# Editing a minibinder against a thioredoxin-like fold protein

The target is Thioredoxin-like fold domain-containing protein.

Target sequence: MSSRRIEIFSAGCRLCQETINLVRDLACPSCNVSVLDMNDARIAERAKKLGVKSVPAVAIDGKLAGCCDGRGPDAETLKTAGLGQPL

Starting binder sequence: NELPKFLLPVMYRTFKNLFESMSKKEALEEIRNLDKYFRRIARKYERLGEKDKAWVAREILQMLKEFRRRIRSQ

The predicted pose of the binder on its target:
Amino acid sequence: MSSRRIEIFSAGCRLCQETINLVRDLACPSCNVSVLDMNDARIAERAKKLGVKSVPAVAIDGKLAGCCDGRGPDAETLKTAGLGQPL
Amino acid sequence: NELPKFLLPVMYRTFKNLFESMSKKEALEEIRNLDKYFRRIARKYERLGEKDKAWVAREILQMLKEFRRRIRSQ
């Protein structure tokens, strides 16, 4: 059975932690959540490929969830992108 | 090396958005936390001999210093 791949790009700031907490609150058992450190060169390359412009940023199944300068995507944006929806 | 071309603008935009969204007191506290974090990163890469990555971390620290100066003058 497939899982929903959730990638959180973080620089370690408090707002990034808020996004991590939000994603974990919304995640279901079929969600595979990874917190990715932008200071790791491999993570930065992944972020570049996805078009990340600022952090925190969340990708769901390889597609960035839209929006929200400086604060990351809100709960509604994440839910619309599929976060928390059972597979 | 493409990493500096990508990461520095991302971090600048991140910091700008972040600090504009919080109070002066909160921003100064967050800058202190970020400074500690990026100093650890810079020292790690210096120990590993990763000069380009260490340089990027040091550039981020300068970025934070400039934001701190700007915020304190508000």

All structures and outcomes here are computed predictions, not measurements, and real binding may differ.

## The first helix and the Arg14 contact

The first mutant changes binder phenylalanine 6, which rests against Ala47 and Lys48 of a target helix, to lysine. Relative to the template (the best design so far, here the starting one), the edit makes the predicted interaction much weaker. No reliable bound arrangement emerges, probably because a charged, flexible chain cannot replace a ring on this nonpolar patch, especially beside another lysine. Phe6 stays.

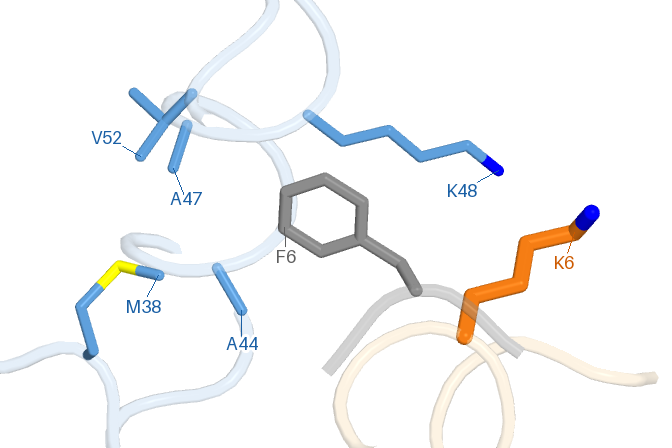
Phenylalanine 6 (old side chain, gray) to lysine (new, orange), laid onto the template's pose, with target Met38, Ala44, Ala47 and Lys48 in blue. Throughout, dashed lines are the polar contacts of just the one model drawn; only those that persist from model to model count as bonds in the text.

In the binder's second helix, glutamate 30 to aspartate shortens a side chain that lies against target Arg14, forming a salt bridge with it and a hydrogen bond to its backbone. Assessed for binding, the mutant is predicted to hold the target about as strongly as the template. Asp30 has no lasting target contact, while binder Phe6 picks up target Met38. The direct links to Arg14 seem dispensable when the residue remains small and acidic. The template keeps Glu30.

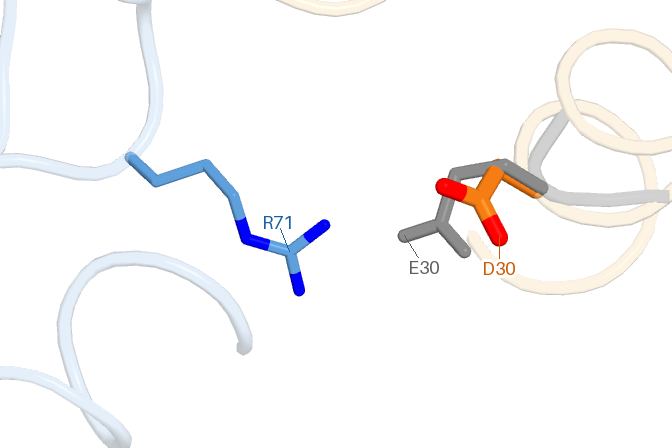
Glutamate 30 to aspartate, with the old binder laid onto the new pose and target Arg71 drawn.

Valine 10 to tyrosine alters a first-helix residue that sits against the target loop at Lys53 and Ser54. In the prediction, this strongly disfavors complex formation. The binder no longer settles into a dependable position, which suggests that a space suited to valine cannot take a large phenol ring. Val10 stays.

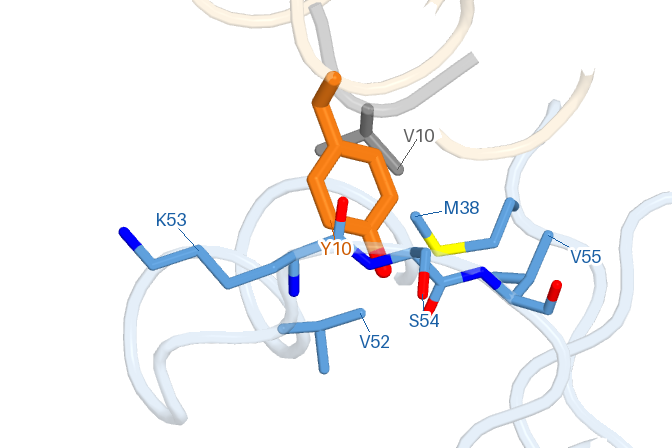
Valine 10 to tyrosine, laid onto the template's pose near target Val52, Lys53, Ser54 and Val55.

One turn along, binder Thr14 touches target Val55 and hydrogen bonds to its backbone. If you change threonine 14 to leucine, predicted binding goes down. The mutant cannot be placed on the target with confidence. Leucine is larger and has no hydroxyl, so crowding, the missing hydrogen bond or both may be responsible. The edit is dropped.

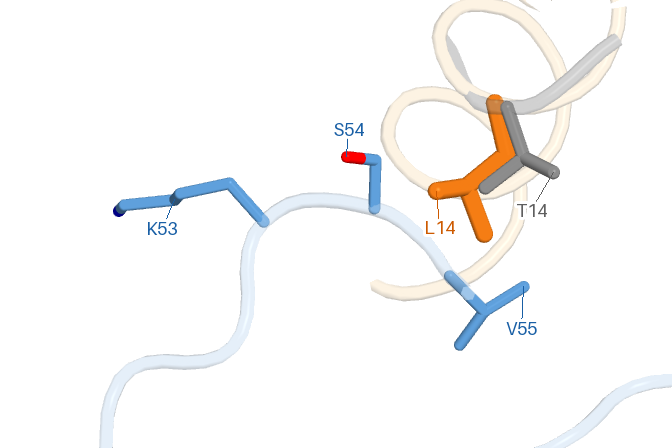
Threonine 14 to leucine, laid onto the template's pose beside target Lys53, Ser54 and Val55.

Arginine 13 to phenylalanine replaces a binder side chain that lies along target Lys53 and hydrogen bonds to its backbone. The edit is expected to leave the binder less able to bind the target. Its bound position is uncertain, so there are no new contacts to interpret, though a rigid ring may fit this loop less easily than a flexible chain. Arg13 stays.

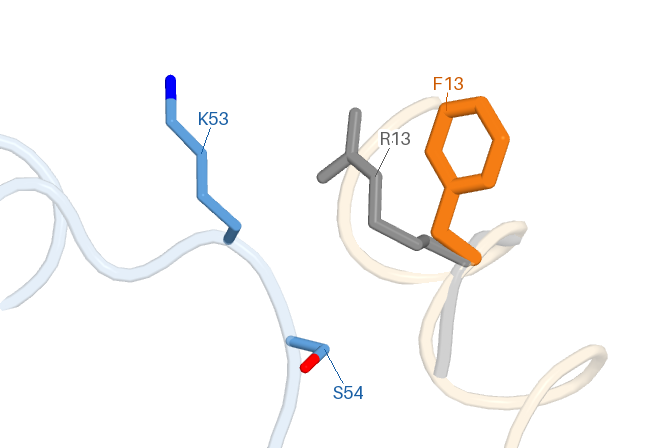
Arginine 13 to phenylalanine, laid onto the template's pose next to target Lys53 and Ser54.

At the binder's N-terminus, glutamate 2 to tyrosine comes together with leucine 3 to methionine. Glu2 only grazes target Lys48, and Leu3 rests on target Ala41. My guess from the prediction is that the pair leaves binding about unchanged. Tyr2 now leans on Lys48 and Met3 reaches target Ala44 as well as Ala41, but binder Ser21 loses its hydrogen bond to target Arg71. These changes may cancel, or each may matter little. Neither edit is kept.

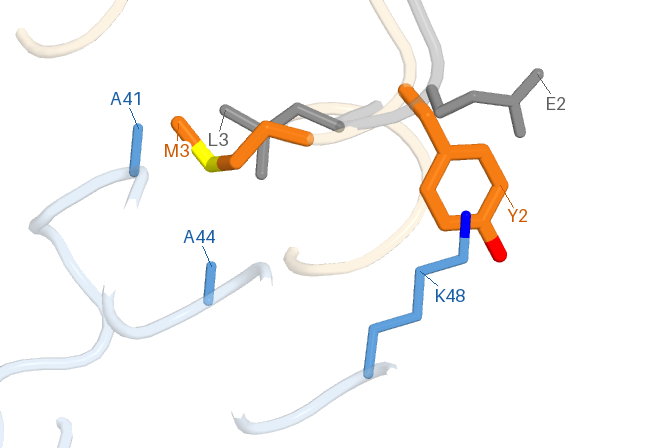
Glutamate 2 to tyrosine and leucine 3 to methionine, with target Ala41, Ala44 and Lys48.

Arginine 13 to valine returns to the binder residue that touches target Lys53 and bonds to its backbone. Relative to the template, the edit makes the modelled interaction neither stronger nor weaker. Val13 merely brushes target Lys53 and Ser54. The hydrogen bond therefore looks optional, and phenylalanine's setback more likely comes from its bulk or shape. The template retains Arg13.

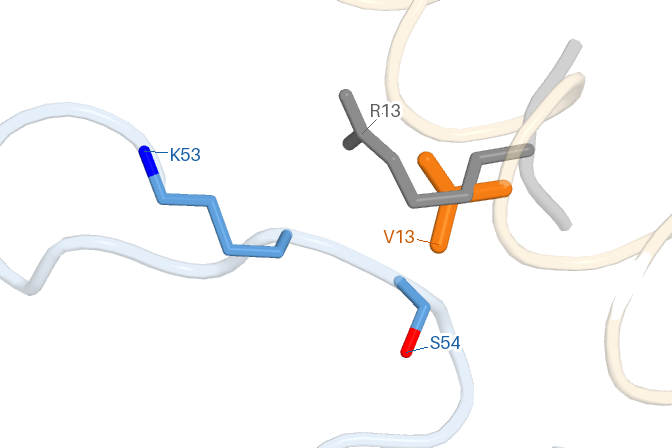
Arginine 13 to valine, beside target Lys53 and Ser54.

## The target loops around Asn39, Ala11 and Gly70

In the binder's third helix, lysine 53 to glutamine changes a residue with no persistent target contact. When binding is assessed, this mutant is computed to bind more strongly than the template. Gln53 makes only glancing contact with target Asn39 and Ala41, too little to explain the gain clearly. A neutral amide may be easier to bring near this surface than a positive charge. The mutant becomes the template.

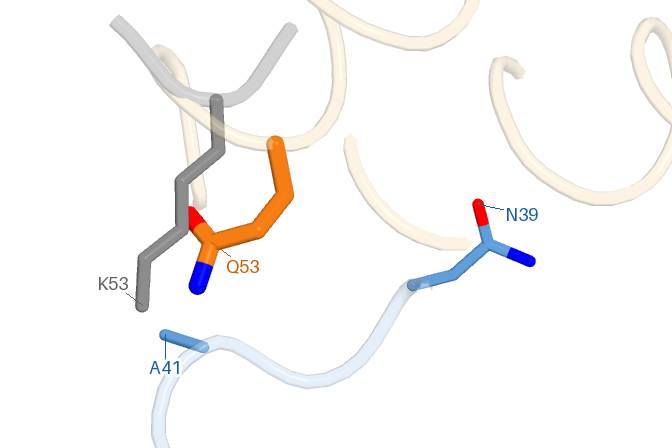
Binder lysine 53 to glutamine, with target Asn39 and Ala41.

Serine 21 to valine swaps a first-helix residue that hydrogen bonds to target Arg71. The prediction is that this likely leaves complex formation unaffected. Val21 cannot make that bond and just skims target Asp69. A polar contact at the edge of an interface often adds little because water can replace it, which may be the case here. Ser21 stays.

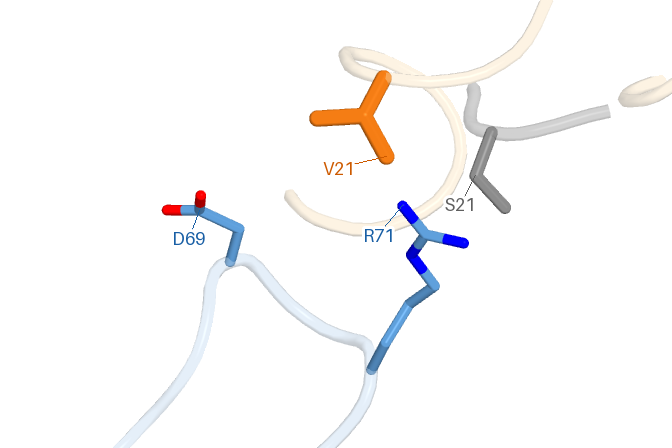
Serine 21 to valine, with target Asp69 and Arg71.

Phe38, in the binder's second helix, lightly touches target Ala11 and Asn39. If you change phenylalanine 38 to tyrosine, predicted binding goes up sharply. Tyr38 hydrogen bonds to the Ala11 backbone and to Asn39, and also presses against Asn39. Elsewhere, binder Gln53 settles onto target Ala41, while binder Tyr37 leaves Ala11. The added hydroxyl probably lets a ring that is already nearby tie two target loops together. This mutant is the new template.

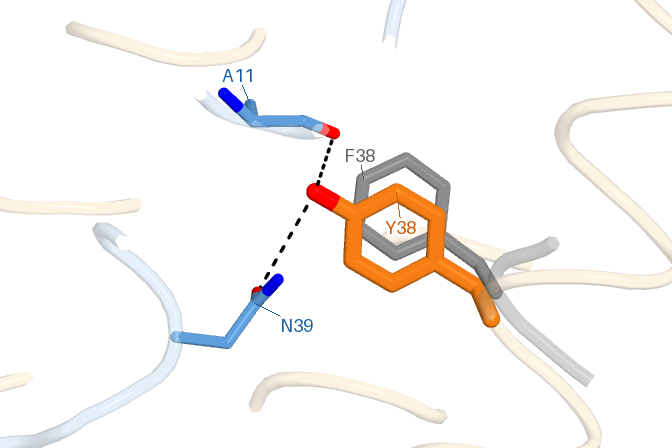
Phenylalanine 38 to tyrosine, with target Ala11 and Asn39.

Glutamate 30 to histidine replaces the binder acid that, in this template, contacts target Arg14 and bonds to its backbone. The edit is predicted to leave the binder far less able to bind. His30 finds no stable partner. Binder Leu18 gains target Leu15, but binder Asn17 loses target Gly70, and target Asn39 loses both its contact with binder Ile41 and its backbone hydrogen bond with binder Tyr45. Since aspartate gives up the Arg14 contacts at no apparent cost, the lost charge or the added ring is the likelier cause. Glu30 stays.

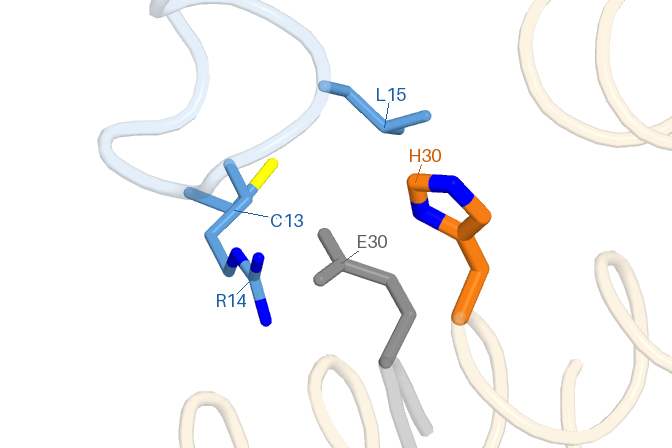
Glutamate 30 to histidine, with target Cys13, Arg14 and Leu15.

Asparagine 17 to aspartate alters a first-helix residue lying against target Gly70. Going by the prediction, my guess is that it weakens binding. Asp17 still touches Gly70, so the contacts do not explain the drop. One possibility is that the new negative charge sits poorly near target Asp69. The template keeps Asn17.

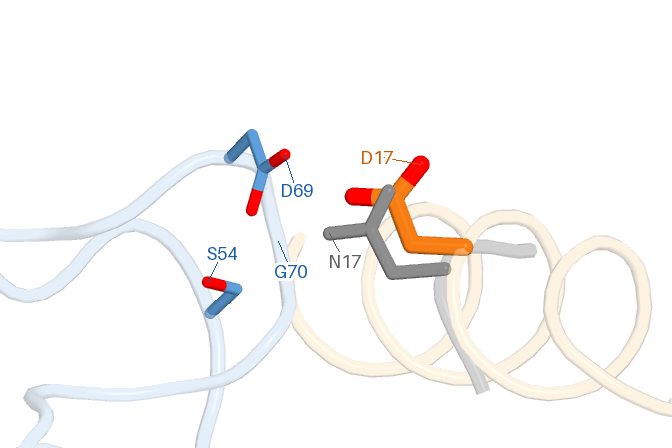
Asparagine 17 to aspartate, with target Ser54, Asp69 and Gly70.

## The target helix from Ala41 to Lys48

Glutamine 53 to phenylalanine changes a binder residue that now rests on target Ala41 and hydrogen bonds to its backbone. Relative to the template, the edit makes the computed interaction weaker. Phe53 still touches Ala41 but lacks the bond. Binder Leu3 gains target Ala44 and Glu45, and binder Leu18 gains target Leu15, while binder Phe6 and Leu7 come off target Met38, and Phe6 off Ala44 too. With glutamine ahead of both lysine and phenylalanine, the position seems to suit a neutral polar side chain. Gln53 stays.

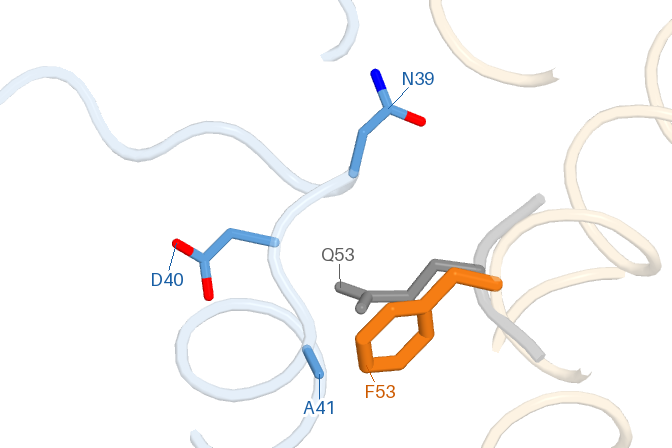
Glutamine 53 to phenylalanine, with target Asn39, Asp40 and Ala41.

The next mutant combines phenylalanine 6 to tryptophan with proline 9 to alanine. Binder Phe6 covers target Met38, Ala44, Ala47 and Lys48, whereas Pro9 has no regular contact with the target. Assessed for binding, the double mutant is predicted to bind more strongly than the template. Trp6 covers the same residues, Ala9 stays off the target, and binder Leu3 gains target Ala44, Glu45 and Lys48. The larger ring may fill the patch better, and removing proline may steady the first helix, but neither edit is tested alone. Both pass into the template.

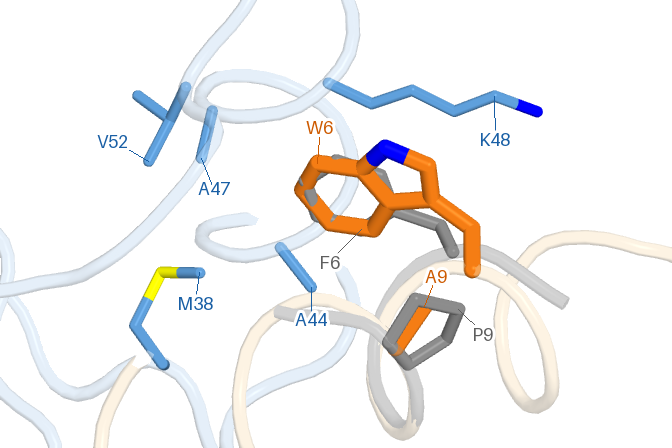
Phenylalanine 6 to tryptophan and proline 9 to alanine, with target Met38, Ala44, Ala47 and Lys48.

## The target stretch from Ala11 to Leu15

Glutamate 30 to tyrosine revisits the binder position that meets target Arg14 and bonds to its backbone. As modelled, the edit likely disfavors complex formation. Tyr30 only grazes target Arg14 and Leu15, and the hydrogen bond to the target's Ala11 backbone passes from binder Tyr38 to Tyr37. Binder Met11 and Asn17 gain target Val55 and Asp69, respectively, while binder Leu7 and Leu18 lose target Met38 and Cys13. As with histidine, a ring in place of the acid appears to unsettle the wider interface. Glu30 stays.

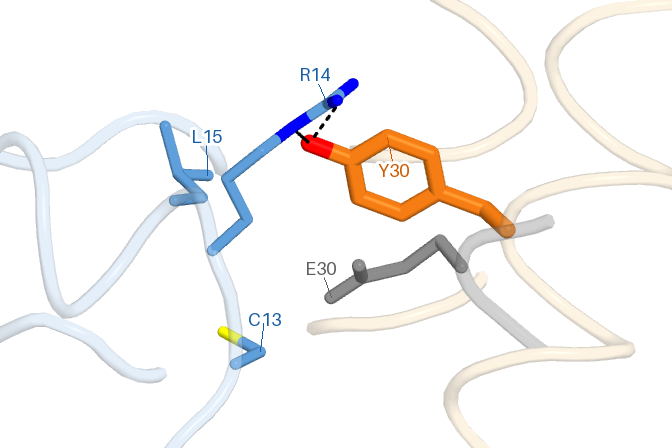
Glutamate 30 to tyrosine, with target Cys13, Arg14 and Leu15.

Tyrosine 37 to arginine is paired with tryptophan 55 to phenylalanine. Binder Tyr37 lies against target Gly12, and Trp55, in the third helix, has no sustained target contact. If you make both edits, predicted binding stays about where it is. Arg37 keeps the Gly12 contact and adds a hydrogen bond to its backbone, Phe55 remains away from the target, and binder Leu3 loses target Glu45. The new bond may be worth little or be offset by the other changes. Neither edit is carried forward.

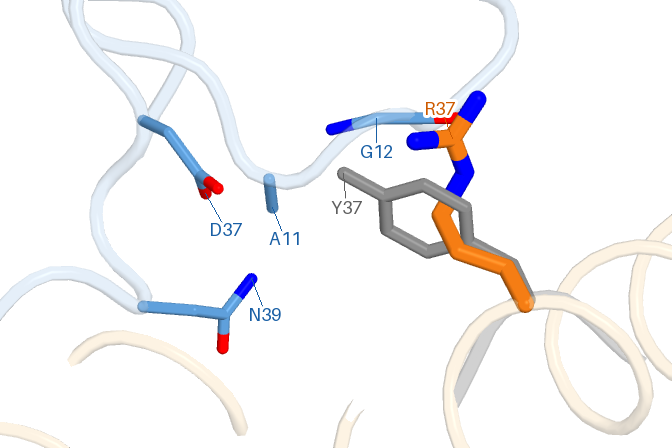
Tyrosine 37 to arginine, with target Ala11, Gly12, Asp37 and Asn39.

## The whole interface

The best design overall carries phenylalanine 6 to tryptophan, proline 9 to alanine, phenylalanine 38 to tyrosine and lysine 53 to glutamine. It is predicted to bind far better than the start, and its interface is modelled with confidence.

Final binder sequence: NELPKWLLAVMYRTFKNLFESMSKKEALEEIRNLDKYYRRIARKYERLGEKDQAWVAREILQMLKEFRRRIRSQ

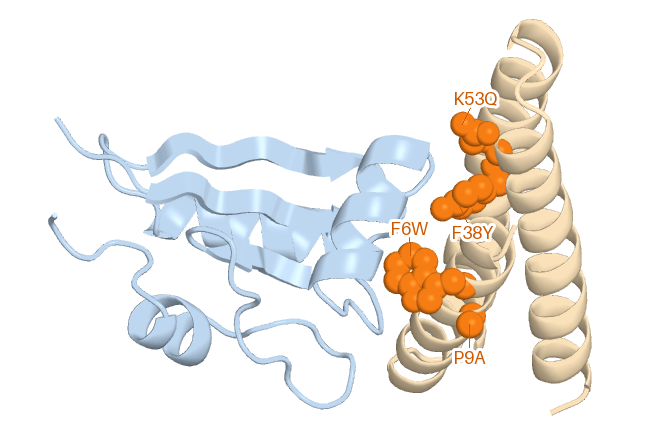
The final complex, with the target in pale blue, the binder in pale orange and the side chains that differ from the start as orange spheres.

On the binder's first helix, the predictions favor a large aromatic residue at position 6 to cover target Met38, Ala44, Ala47 and Lys48, with tryptophan doing best when accompanied by Ala9. They favor compact residues against the target's Lys53 to Val55 loop: valine at 10, and threonine at 14, where a hydroxyl can reach the backbone. Position 17 does better as a neutral amide than as an acid, while positions 13 and 21 both tolerate valine.

On the other helices, the predictions favor tyrosine at 38 to link target Ala11 and Asn39, an acidic residue at 30 near target Arg14, and glutamine at 53 beside target Ala41. They argue most strongly against lysine at 6, tyrosine at 10 and histidine at 30, and also against leucine at 14, aspartate at 17, tyrosine at 30 and phenylalanine at 13 or 53.